Mutating a minibinder against a bacterial GP-PDE domain-containing protein

The starting design is a helical minibinder of 69 residues that sits across loops, a strand and a helix of its target, a bacterial GP-PDE domain-containing protein.

Target sequence: MKILAHRGYWNKQIEKNSPVALRTALEKGYGFESDVRDYAGKMVISHNIANASSQDAEELFQWLDEFHDQYCFAINIKADGLKDILQSYLEKYHISNYFLFDMSVPQMIEFREEGLKFYTRQSEVEEPVLYKDAEGVWIDGFWSTEWITEELLGRHLDNGKKICLVSPDLHGNMEYRKFWEKIRSYKLDFNAISLCTDYPDEAKEFFDEK

Starting binder: MNLSPEEAYIILFRYFRPQLNKEYGKKIFKKLLTLEEVKEMLEILEFAKEYEEYPLRKKILEEYIERNS

Modelled complex:
């Protein structure tokens, strides 16, 4: 099980999506998820609508290169039109350990045309779009997790898809350990599965016990 | 049509993600979305007024409809 630090490694002293949070995740041996948007012709880190104070996203690609492309960047695409900037940074810094997700369907079509790696979504209200072309599936249980069965995940793996699971804590469900117990009990190839969580240290300890 | 704010938001981001630079969105709308789909997104958007992105999404959609009507 690979652990992705949701919005980096943050706590009471370190803000979500901050340079320190994202850098600390890498230093602790985690990949991370972060949000990208456009601002003034640049790609910047921002969950919300970007402004002049938003961090330039190029710095993250520099760090991923510094860590020798060994940690995954799950790139949440919050704004359309970032294709050329993304391609430029991926080429410039030789980054292959990434996937794009949460983009619009029109943007996903554009990423497919350019051979960029993306995950398609699956949730209680969404079916995976462009499944054949997707590198993997972003499994997002907004309100429930009962539908995230061993059979469902096994089918994706049998189809050659990677999986990223959204931990229930991302949606405010503090009983996320019950979900982790269920997932850990499955007979699956966990080398092809990632977990995106606000509790990376706890998740690493939990899944290392198995 | 009756949508929760969350359902409306999920539908909307599947069609487009709002951007500040108008040039970034023009190629996608023109290539991949019909004018009727853009008009439908404007209707769906009225169920998601509480989201921070609402004013920006509304501006993008209304400007596109105006230019292409």
């Amino acid at each position: 099980m690979k652990i992705l630090a949701h919005r980096g490694y943050w706590n009471k002293q370190i803000e979500k999506n901050s340079p320190v949070a994202l850098r600390t995740a890498l230093e602790k041996g985690y990949g991370f998820e972060s949000d990208v948007r456009d601002y003034a012709g640049k790609m910047v880190i921002s969950h919300n609508i970007a402004n002049a104070s938003s961090q330039d996203a190029e710095e993250l690609f520099q760090w991923l290169d510094e860590f020798h492309d060994q940690y995954c960047f799950a790139i949440n695409i919050k704004a359309d039109g970032l294709k050329d900037i993304l391609q430029s940074y991926l080429e410039k810094y030789h980054i292959s350990n990434y996937f794009l997700f949460d983009m619009s369907v029109p943007q996903m079509i554009e990423f497919r045309e350019e051979g960029l790696k993306f995950y398609t979504r699956q949730s209680e209200v969404e079916e995976p779009v462009l499944y054949k072309d997707a590198e993997g599936v972003w499994i997002d249980g907004f309100w429930s997790t009962e539908w995230i069965t061993e059979e469902l995940l096994g089918r994706h793996l049998d189809n050659g898809k990677k999986i990223c699971l959204v931990s229930p804590d991302l949606h405010g469900n503090m009983e996320y350990r019950k979900f982790w117990e269920k997932i850990r009990s499955y007979k699956l190839d966990f080398n092809a599965i990632s977990l995106c969580t606000d509790y990376p240290d706890e998740a690493k300890e939990f899944f290392d016990e198995k | 049509m009756n949508l929760s704010p969350e359902e409306a938001y999920i539908i909307l981001f599947r069609y487009f993600r709002p951007q500040l630079n108008k040039e970034y969105g023009k190629k996608i709308f023109k290539k991949l979305l019909t004018l009727e789909e853009v008009k439908e997104m404007l209707e769906i958007l009225e169920f998601a007024k509480e989201y921070e992105e609402y004013p920006l999404r509304k501006k993008i959609l209304e400007e596109y409809i105006e230019r292409n009507s």

On the binder's first helix, Ile10 rests against target Glu126 and Phe142. The next loop, through Arg17, Leu20 and Asn21, hydrogen bonds to an acidic patch formed by target Asp38, Asp80 and Asp102. The second helix covers target Pro106, while binder Glu52, Glu53 and Leu56 gather around target Ile49.

All structures and effects on binding are computed, not measured. Each variant mutates the reference, meaning the best binder so far, and is kept only if it improves on it.

Q: Does Gln19Pro hurt or help predicted binding to the target?

A: It hurts. Gln19 lies in the binding loop and only grazes target Asp38, Ala79 and Asp80. The variant cannot be placed reliably, but proline removes a backbone NH and restricts the chain, which may disturb the neighbouring hydrogen bonds.

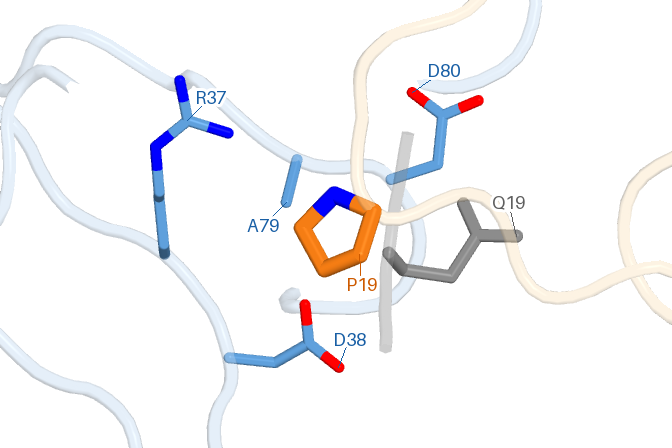
Gln19Pro near target Asp38, Ala79 and Asp80, with the old side chain gray, the new one orange and target residues blue. The close-ups each come from a single predicted structure, whose polar contacts are dashed; the discussion ignores those that don't recur across predictions.

Q: Is Arg17Lys predicted to be deleterious to binding?

A: Yes, it is deleterious. Arg17 hydrogen bonds to the backbone of target Ile77 and Asp102 and lies along target Lys78, Ala79 and Asp80. Lysine keeps the charge but is shorter and lacks the broad guanidinium group. That may matter, although the variant's pose is too uncertain to tell.

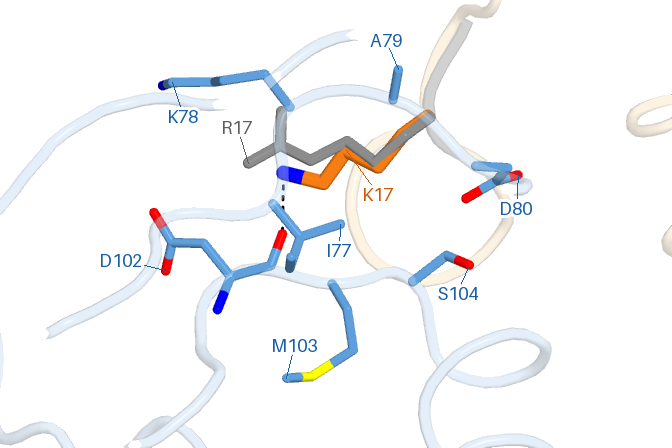
Arg17Lys among target Ile77, Lys78, Asp80 and Asp102.

Q: Would Leu32Tyr count as affinity-maturing in the model?

A: Yes, predicted affinity rises greatly, and this variant becomes the reference. On the second helix, Leu32 touches only target Pro106. Tyrosine keeps that contact, extends to target Ile109 and Glu110, and hydrogen bonds to the glutamate, which also gains a salt bridge from binder Lys31. A ring tipped with a hydroxyl seems well suited to this partly nonpolar, partly acidic helix.

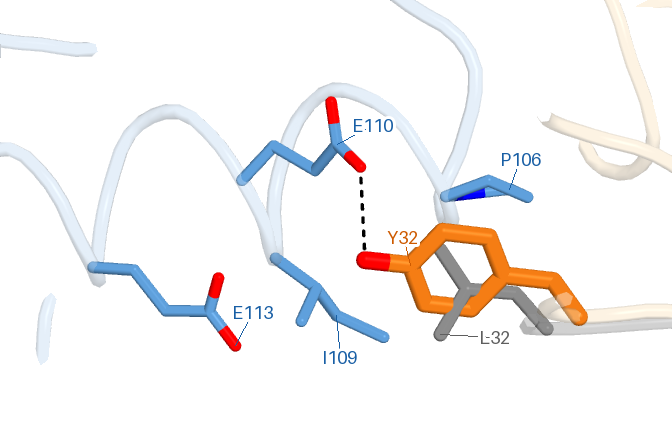
Leu32Tyr beside target Pro106, Ile109, Glu110 and Glu113.

Q: Is it true that Glu53Arg would leave predicted binding unaffected?

A: No, it would drop sharply. Glu53, on the fourth helix, forms a salt bridge with target Arg37, whereas arginine finds no lasting partner, probably because like charges repel. The first helix gains contacts with target Val125 and Trp143, but binder Phe13, Leu20 and Lys31 each lose an interaction.

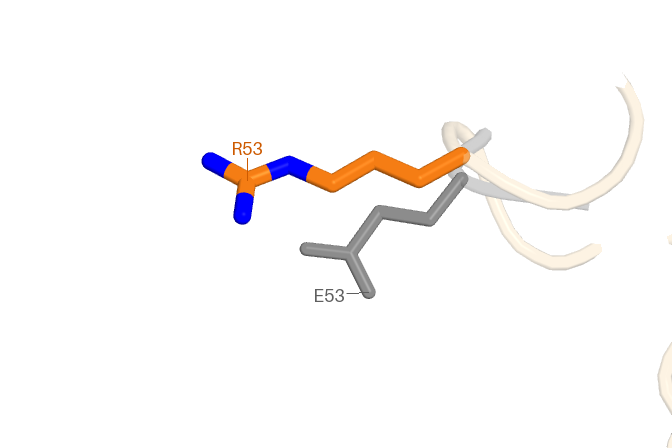
Glu53Arg with the old binder laid onto the new pose and no target residue near enough to draw.

Q: Is Leu20Tyr expected to disrupt association with the target?

A: Yes, severely. Leu20 nestles against target Tyr39, Ile49 and Ala50 while its backbone bonds to target Asp38. No dependable pose emerges with tyrosine. The larger ring may not fit without displacing the loop.

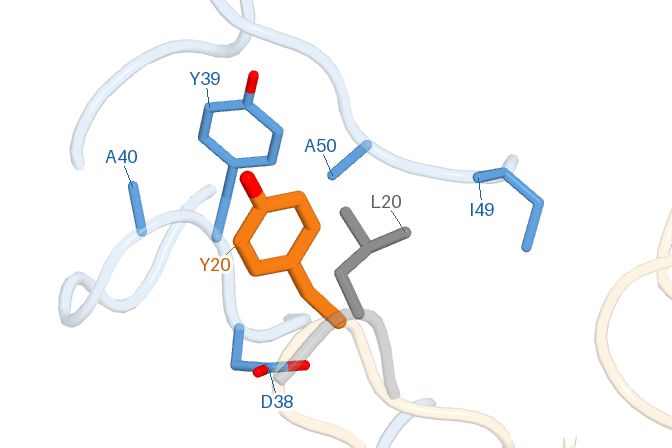
Leu20Tyr next to target Asp38, Tyr39, Ile49 and Ala50.

Q: Do Arg17Gly and Tyr32Glu together hurt or help modelled binding?

A: They hurt badly, and the binder's placement becomes uncertain. Glycine removes the side chain that reaches the backbone of target Ile77 and Asp102. Glutamate replaces the ring beside target Glu110 with a like charge. Either could be costly, and this variant does not separate them.

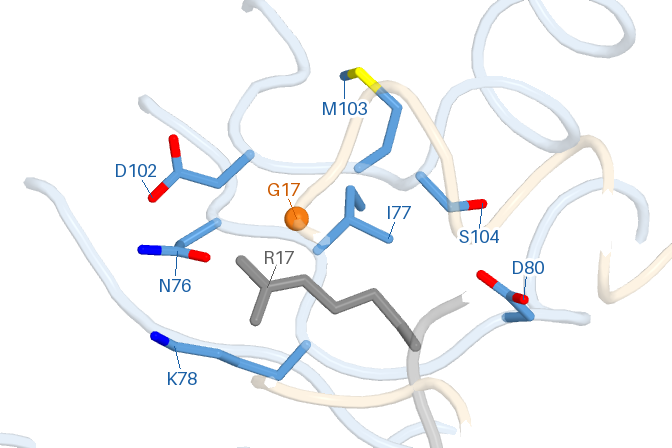
Arg17Gly, laid onto the earlier design's pose, near target Ile77, Asp80 and Asp102.

Q: Is Ile10Leu deleterious to computed binding?

A: No, it is about neutral, so Ile10 stays. Leucine still meets target Glu126 and Phe142 but loses target Val125. Binder Arg17 meanwhile trades its packing against target Asp80 for target Met103 and Ser104. Either aliphatic side chain appears to serve at this spot on the first helix.

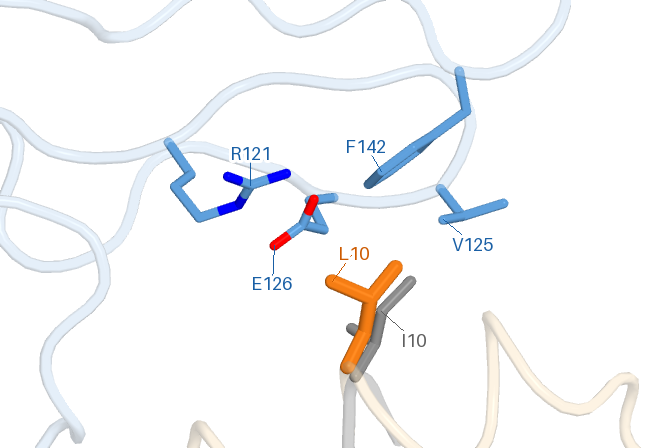
Ile10Leu beside target Val125, Glu126 and Phe142.

Q: Would Glu53Lys be expected to mature affinity?

A: No, it greatly erodes predicted affinity. Lysine cannot replace the salt bridge to target Arg37, and the model settles on no clear arrangement. Both positive residues tried here fare badly, which suggests that the negative charge matters.

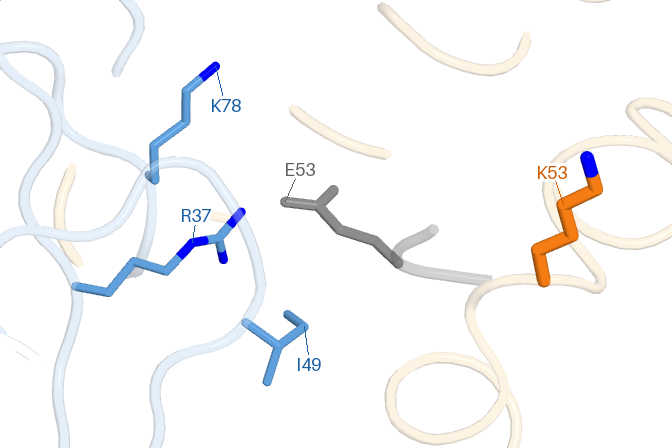
Glu53Lys, laid onto the earlier design's pose, with target Arg37, Ile49 and Lys78.

Q: With Tyr32 in the reference, is it true that Arg17Lys would leave predicted binding unaffected?

A: No, it would drop again. Here lysine keeps the hydrogen bonds to target Ile77, Asp80 and Asp102 but stops packing against target Asp80. Ile10Leu loses that packing at no cost, so the contacts do not fully explain the drop. Arginine's flat head may simply fit better.

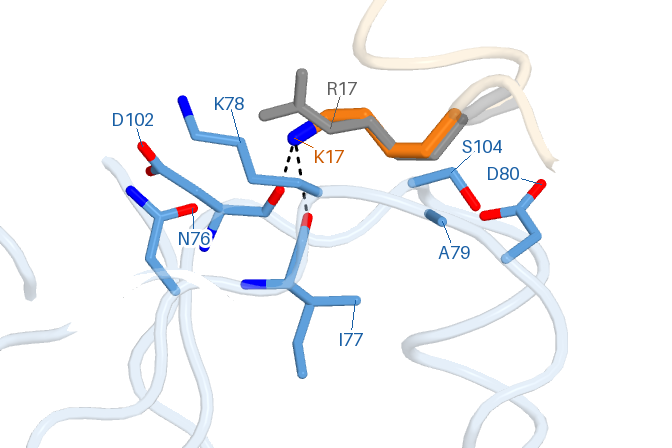
Arg17Lys with target Ile77, Lys78, Ala79, Asp80 and Asp102.

Q: Does Phe16Leu disrupt association in the model?

A: Yes, strongly, and no trustworthy pose remains. Phe16, in the loop, merely brushes target Asp80 and Ser104, so its contacts do not account for the loss. The ring may instead support the loop's shape next to binder Arg17.

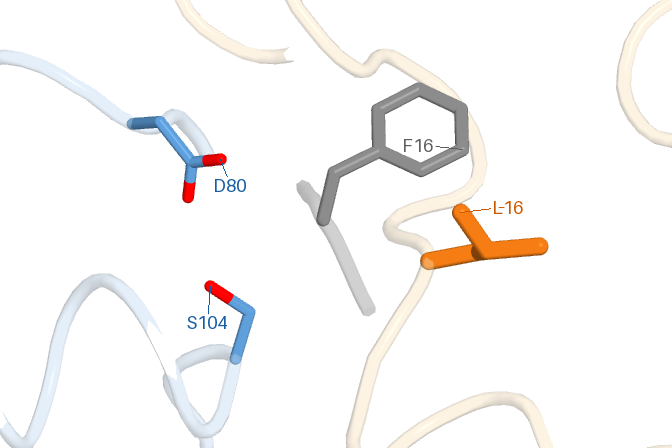
Phe16Leu near target Asp80 and Ser104.

Q: Is Lys31Arg predicted to hurt or help binding?

A: It hurts a great deal. From the second helix, Lys31 forms a salt bridge with target Glu110. Arginine could in principle do the same, yet the variant cannot be positioned with confidence. Since the charge is unchanged, bulk or geometry may be responsible.

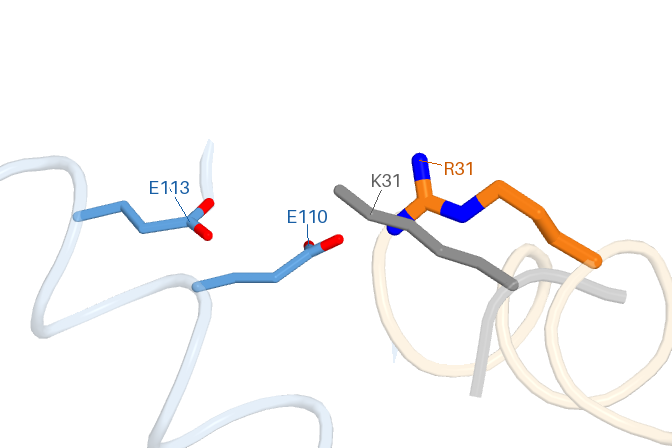
Lys31Arg, laid onto the earlier design's pose, beside target Glu110 and Glu113.

Q: Is the pair Phe13Leu and Arg14Trp deleterious to predicted binding?

A: Yes, highly deleterious. On the first helix, Phe13 leans on target Arg121, while Arg14 pairs with target Glu126 and shares a backbone hydrogen bond with target Val105. The variant's contacts are unresolved. Tryptophan adds bulk and removes a charge, a plausible cost, but neither mutation is tested alone.

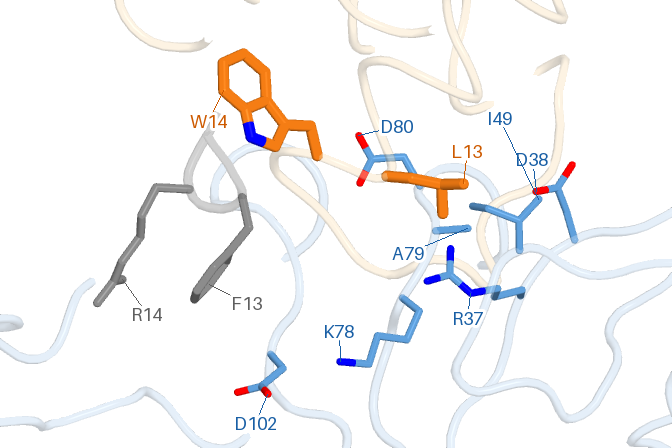
Arg14Trp and Phe13Leu, laid onto the earlier design's pose, with target Arg37, Asp38, Asp80 and Asp102.

Q: Would Phe16Asn be considered affinity-maturing in the prediction?

A: No, computed affinity falls steeply, with no reliable bound structure. Again, the faint contacts with target Asp80 and Ser104 offer little explanation. A nonpolar and a polar replacement both do poorly, consistent with a structural role for the ring.

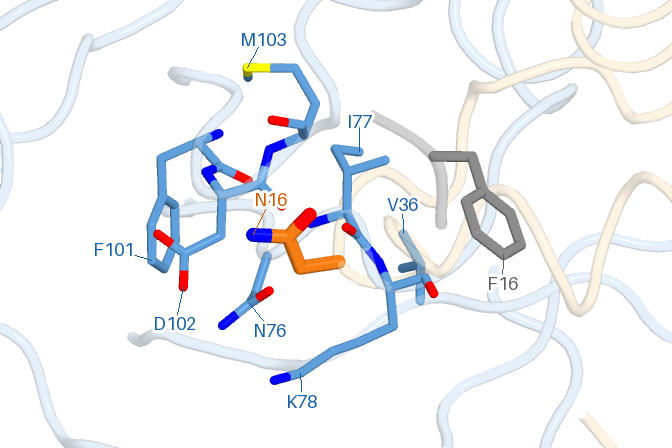
Phe16Asn, laid onto the earlier design's pose, with target Ile77, Lys78, Phe101 and Asp102.

Q: Is it true that Gln19Ser would leave modelled binding unaffected?

A: No, it would rise, and Ser19 joins Tyr32 in the reference. Where glutamine only skims the surface, serine hydrogen bonds to target Asp38, its short side chain apparently holding the hydroxyl at a suitable distance. Binder Tyr24 also gains contact with target Asp80 and hydrogen bonds to target Gln107 and Glu110.

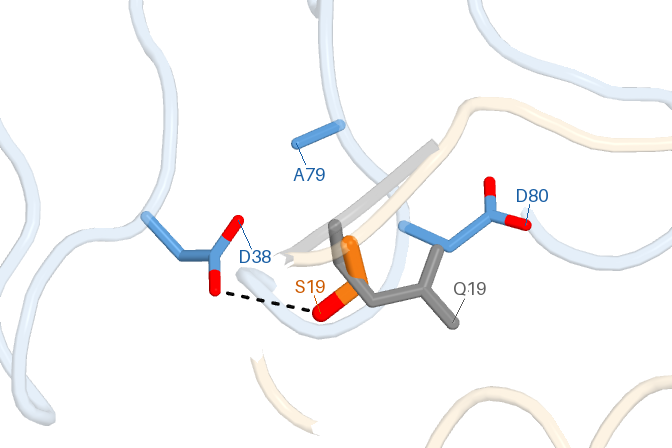
Gln19Ser beside target Asp38, Ala79 and Asp80.

Q: Does Arg17Tyr disrupt the predicted association?

A: Yes, it disrupts it heavily, leaving the binding mode undetermined. A rigid, neutral ring is unlikely to reproduce arginine's bonds to the backbone of target Ile77 and Asp102. Taken with the lysine variants, this suggests that the site prefers both arginine's charge and its shape.

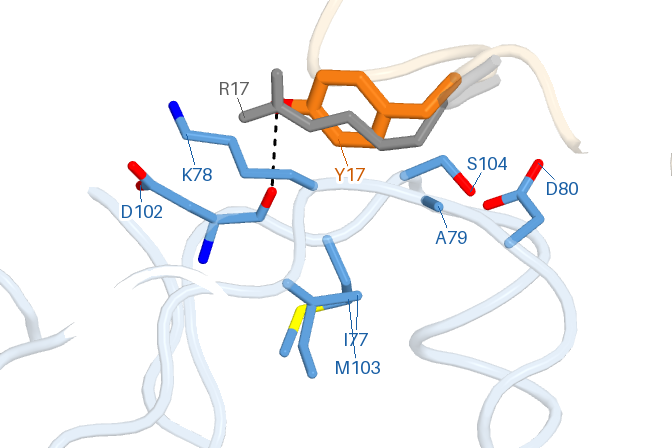
Arg17Tyr among target Ile77, Lys78, Asp80 and Asp102.

Q: Does Ser19Asn hurt or help computed binding?

A: It hurts, so Ser19 stays. Asparagine touches target Asp38 but hydrogen bonds to the backbone of target Asp80 instead. Binder Asn21 loses its backbone bond to target Asp38, and binder Tyr24 its bond to target Glu110. The larger side chain probably nudges the loop out of position.

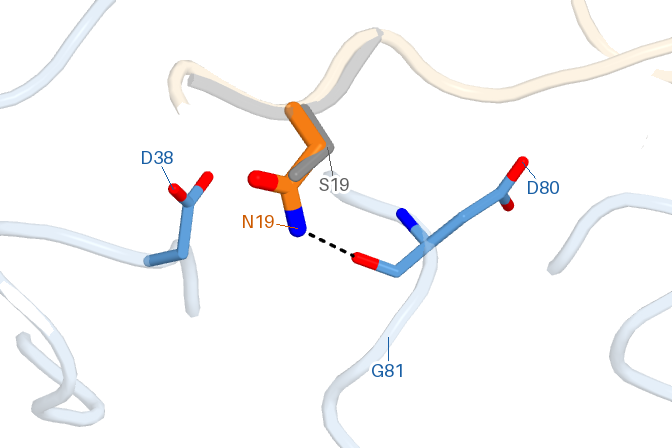
Ser19Asn near target Asp38, Asp80 and Gly81.

Q: Is the pair Glu6Leu and Phe13Asn deleterious to predicted binding?

A: No, it is advantageous, and both first-helix mutations enter the reference. Glu6 touches target Trp143, whereas Leu6 lies against both that ring and target Phe142, a natural setting for a nonpolar side chain. Asn13 gives up the contact with target Arg121 and only lightly meets target Met103 and Ser104. Binder Arg17 gains a salt bridge with target Asp102 but loses its bond to target Ile77, and binder Arg14 loses its salt bridge with target Glu126. The gain cannot be assigned to either mutation alone.

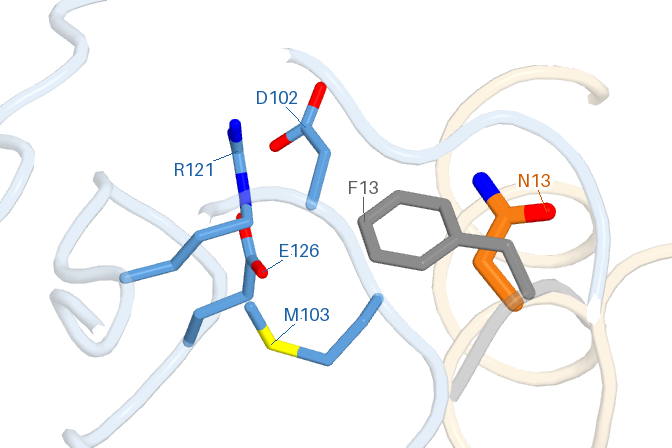
Phe13Asn with target Asp102, Met103, Arg121 and Glu126.

The best design overall carries Glu6Leu, Phe13Asn, Gln19Ser and Leu32Tyr. It is predicted to bind far better than the start, and its interface is modelled with confidence.

Final binder: MNLSPLEAYIILNRYFRPSLNKEYGKKIFKKYLTLEEVKEMLEILEFAKEYEEYPLRKKILEEYIERNS

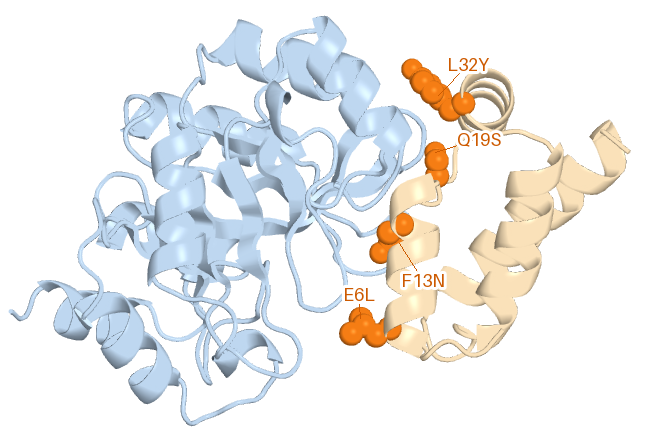
The whole final complex, with the target pale blue, the binder pale orange and the side chains that differ from the start as orange spheres.

The predictions favor a binder whose loop closely matches the target's acidic patch: arginine at 17 for target Asp80 and Asp102, a small hydroxyl at 19 for target Asp38, and leucine at 20 against target Tyr39 and Ile49. Around that loop they favor tyrosine at 32 on the target's Pro106 to Glu110 stretch, a negative charge at 53 facing target Arg37, and an aliphatic residue at 10 by target Phe142. Leucine at 6, against target Phe142 and Trp143, is favored in combination with asparagine at 13.

They disfavor a positive charge at 53, proline or an amide side chain at 19, tyrosine at 20, and every tested replacement of binder Arg17. They also favor keeping binder Phe16 and Lys31, where even conservative mutations carry a large predicted cost although neither makes a prominent contact in the final complex.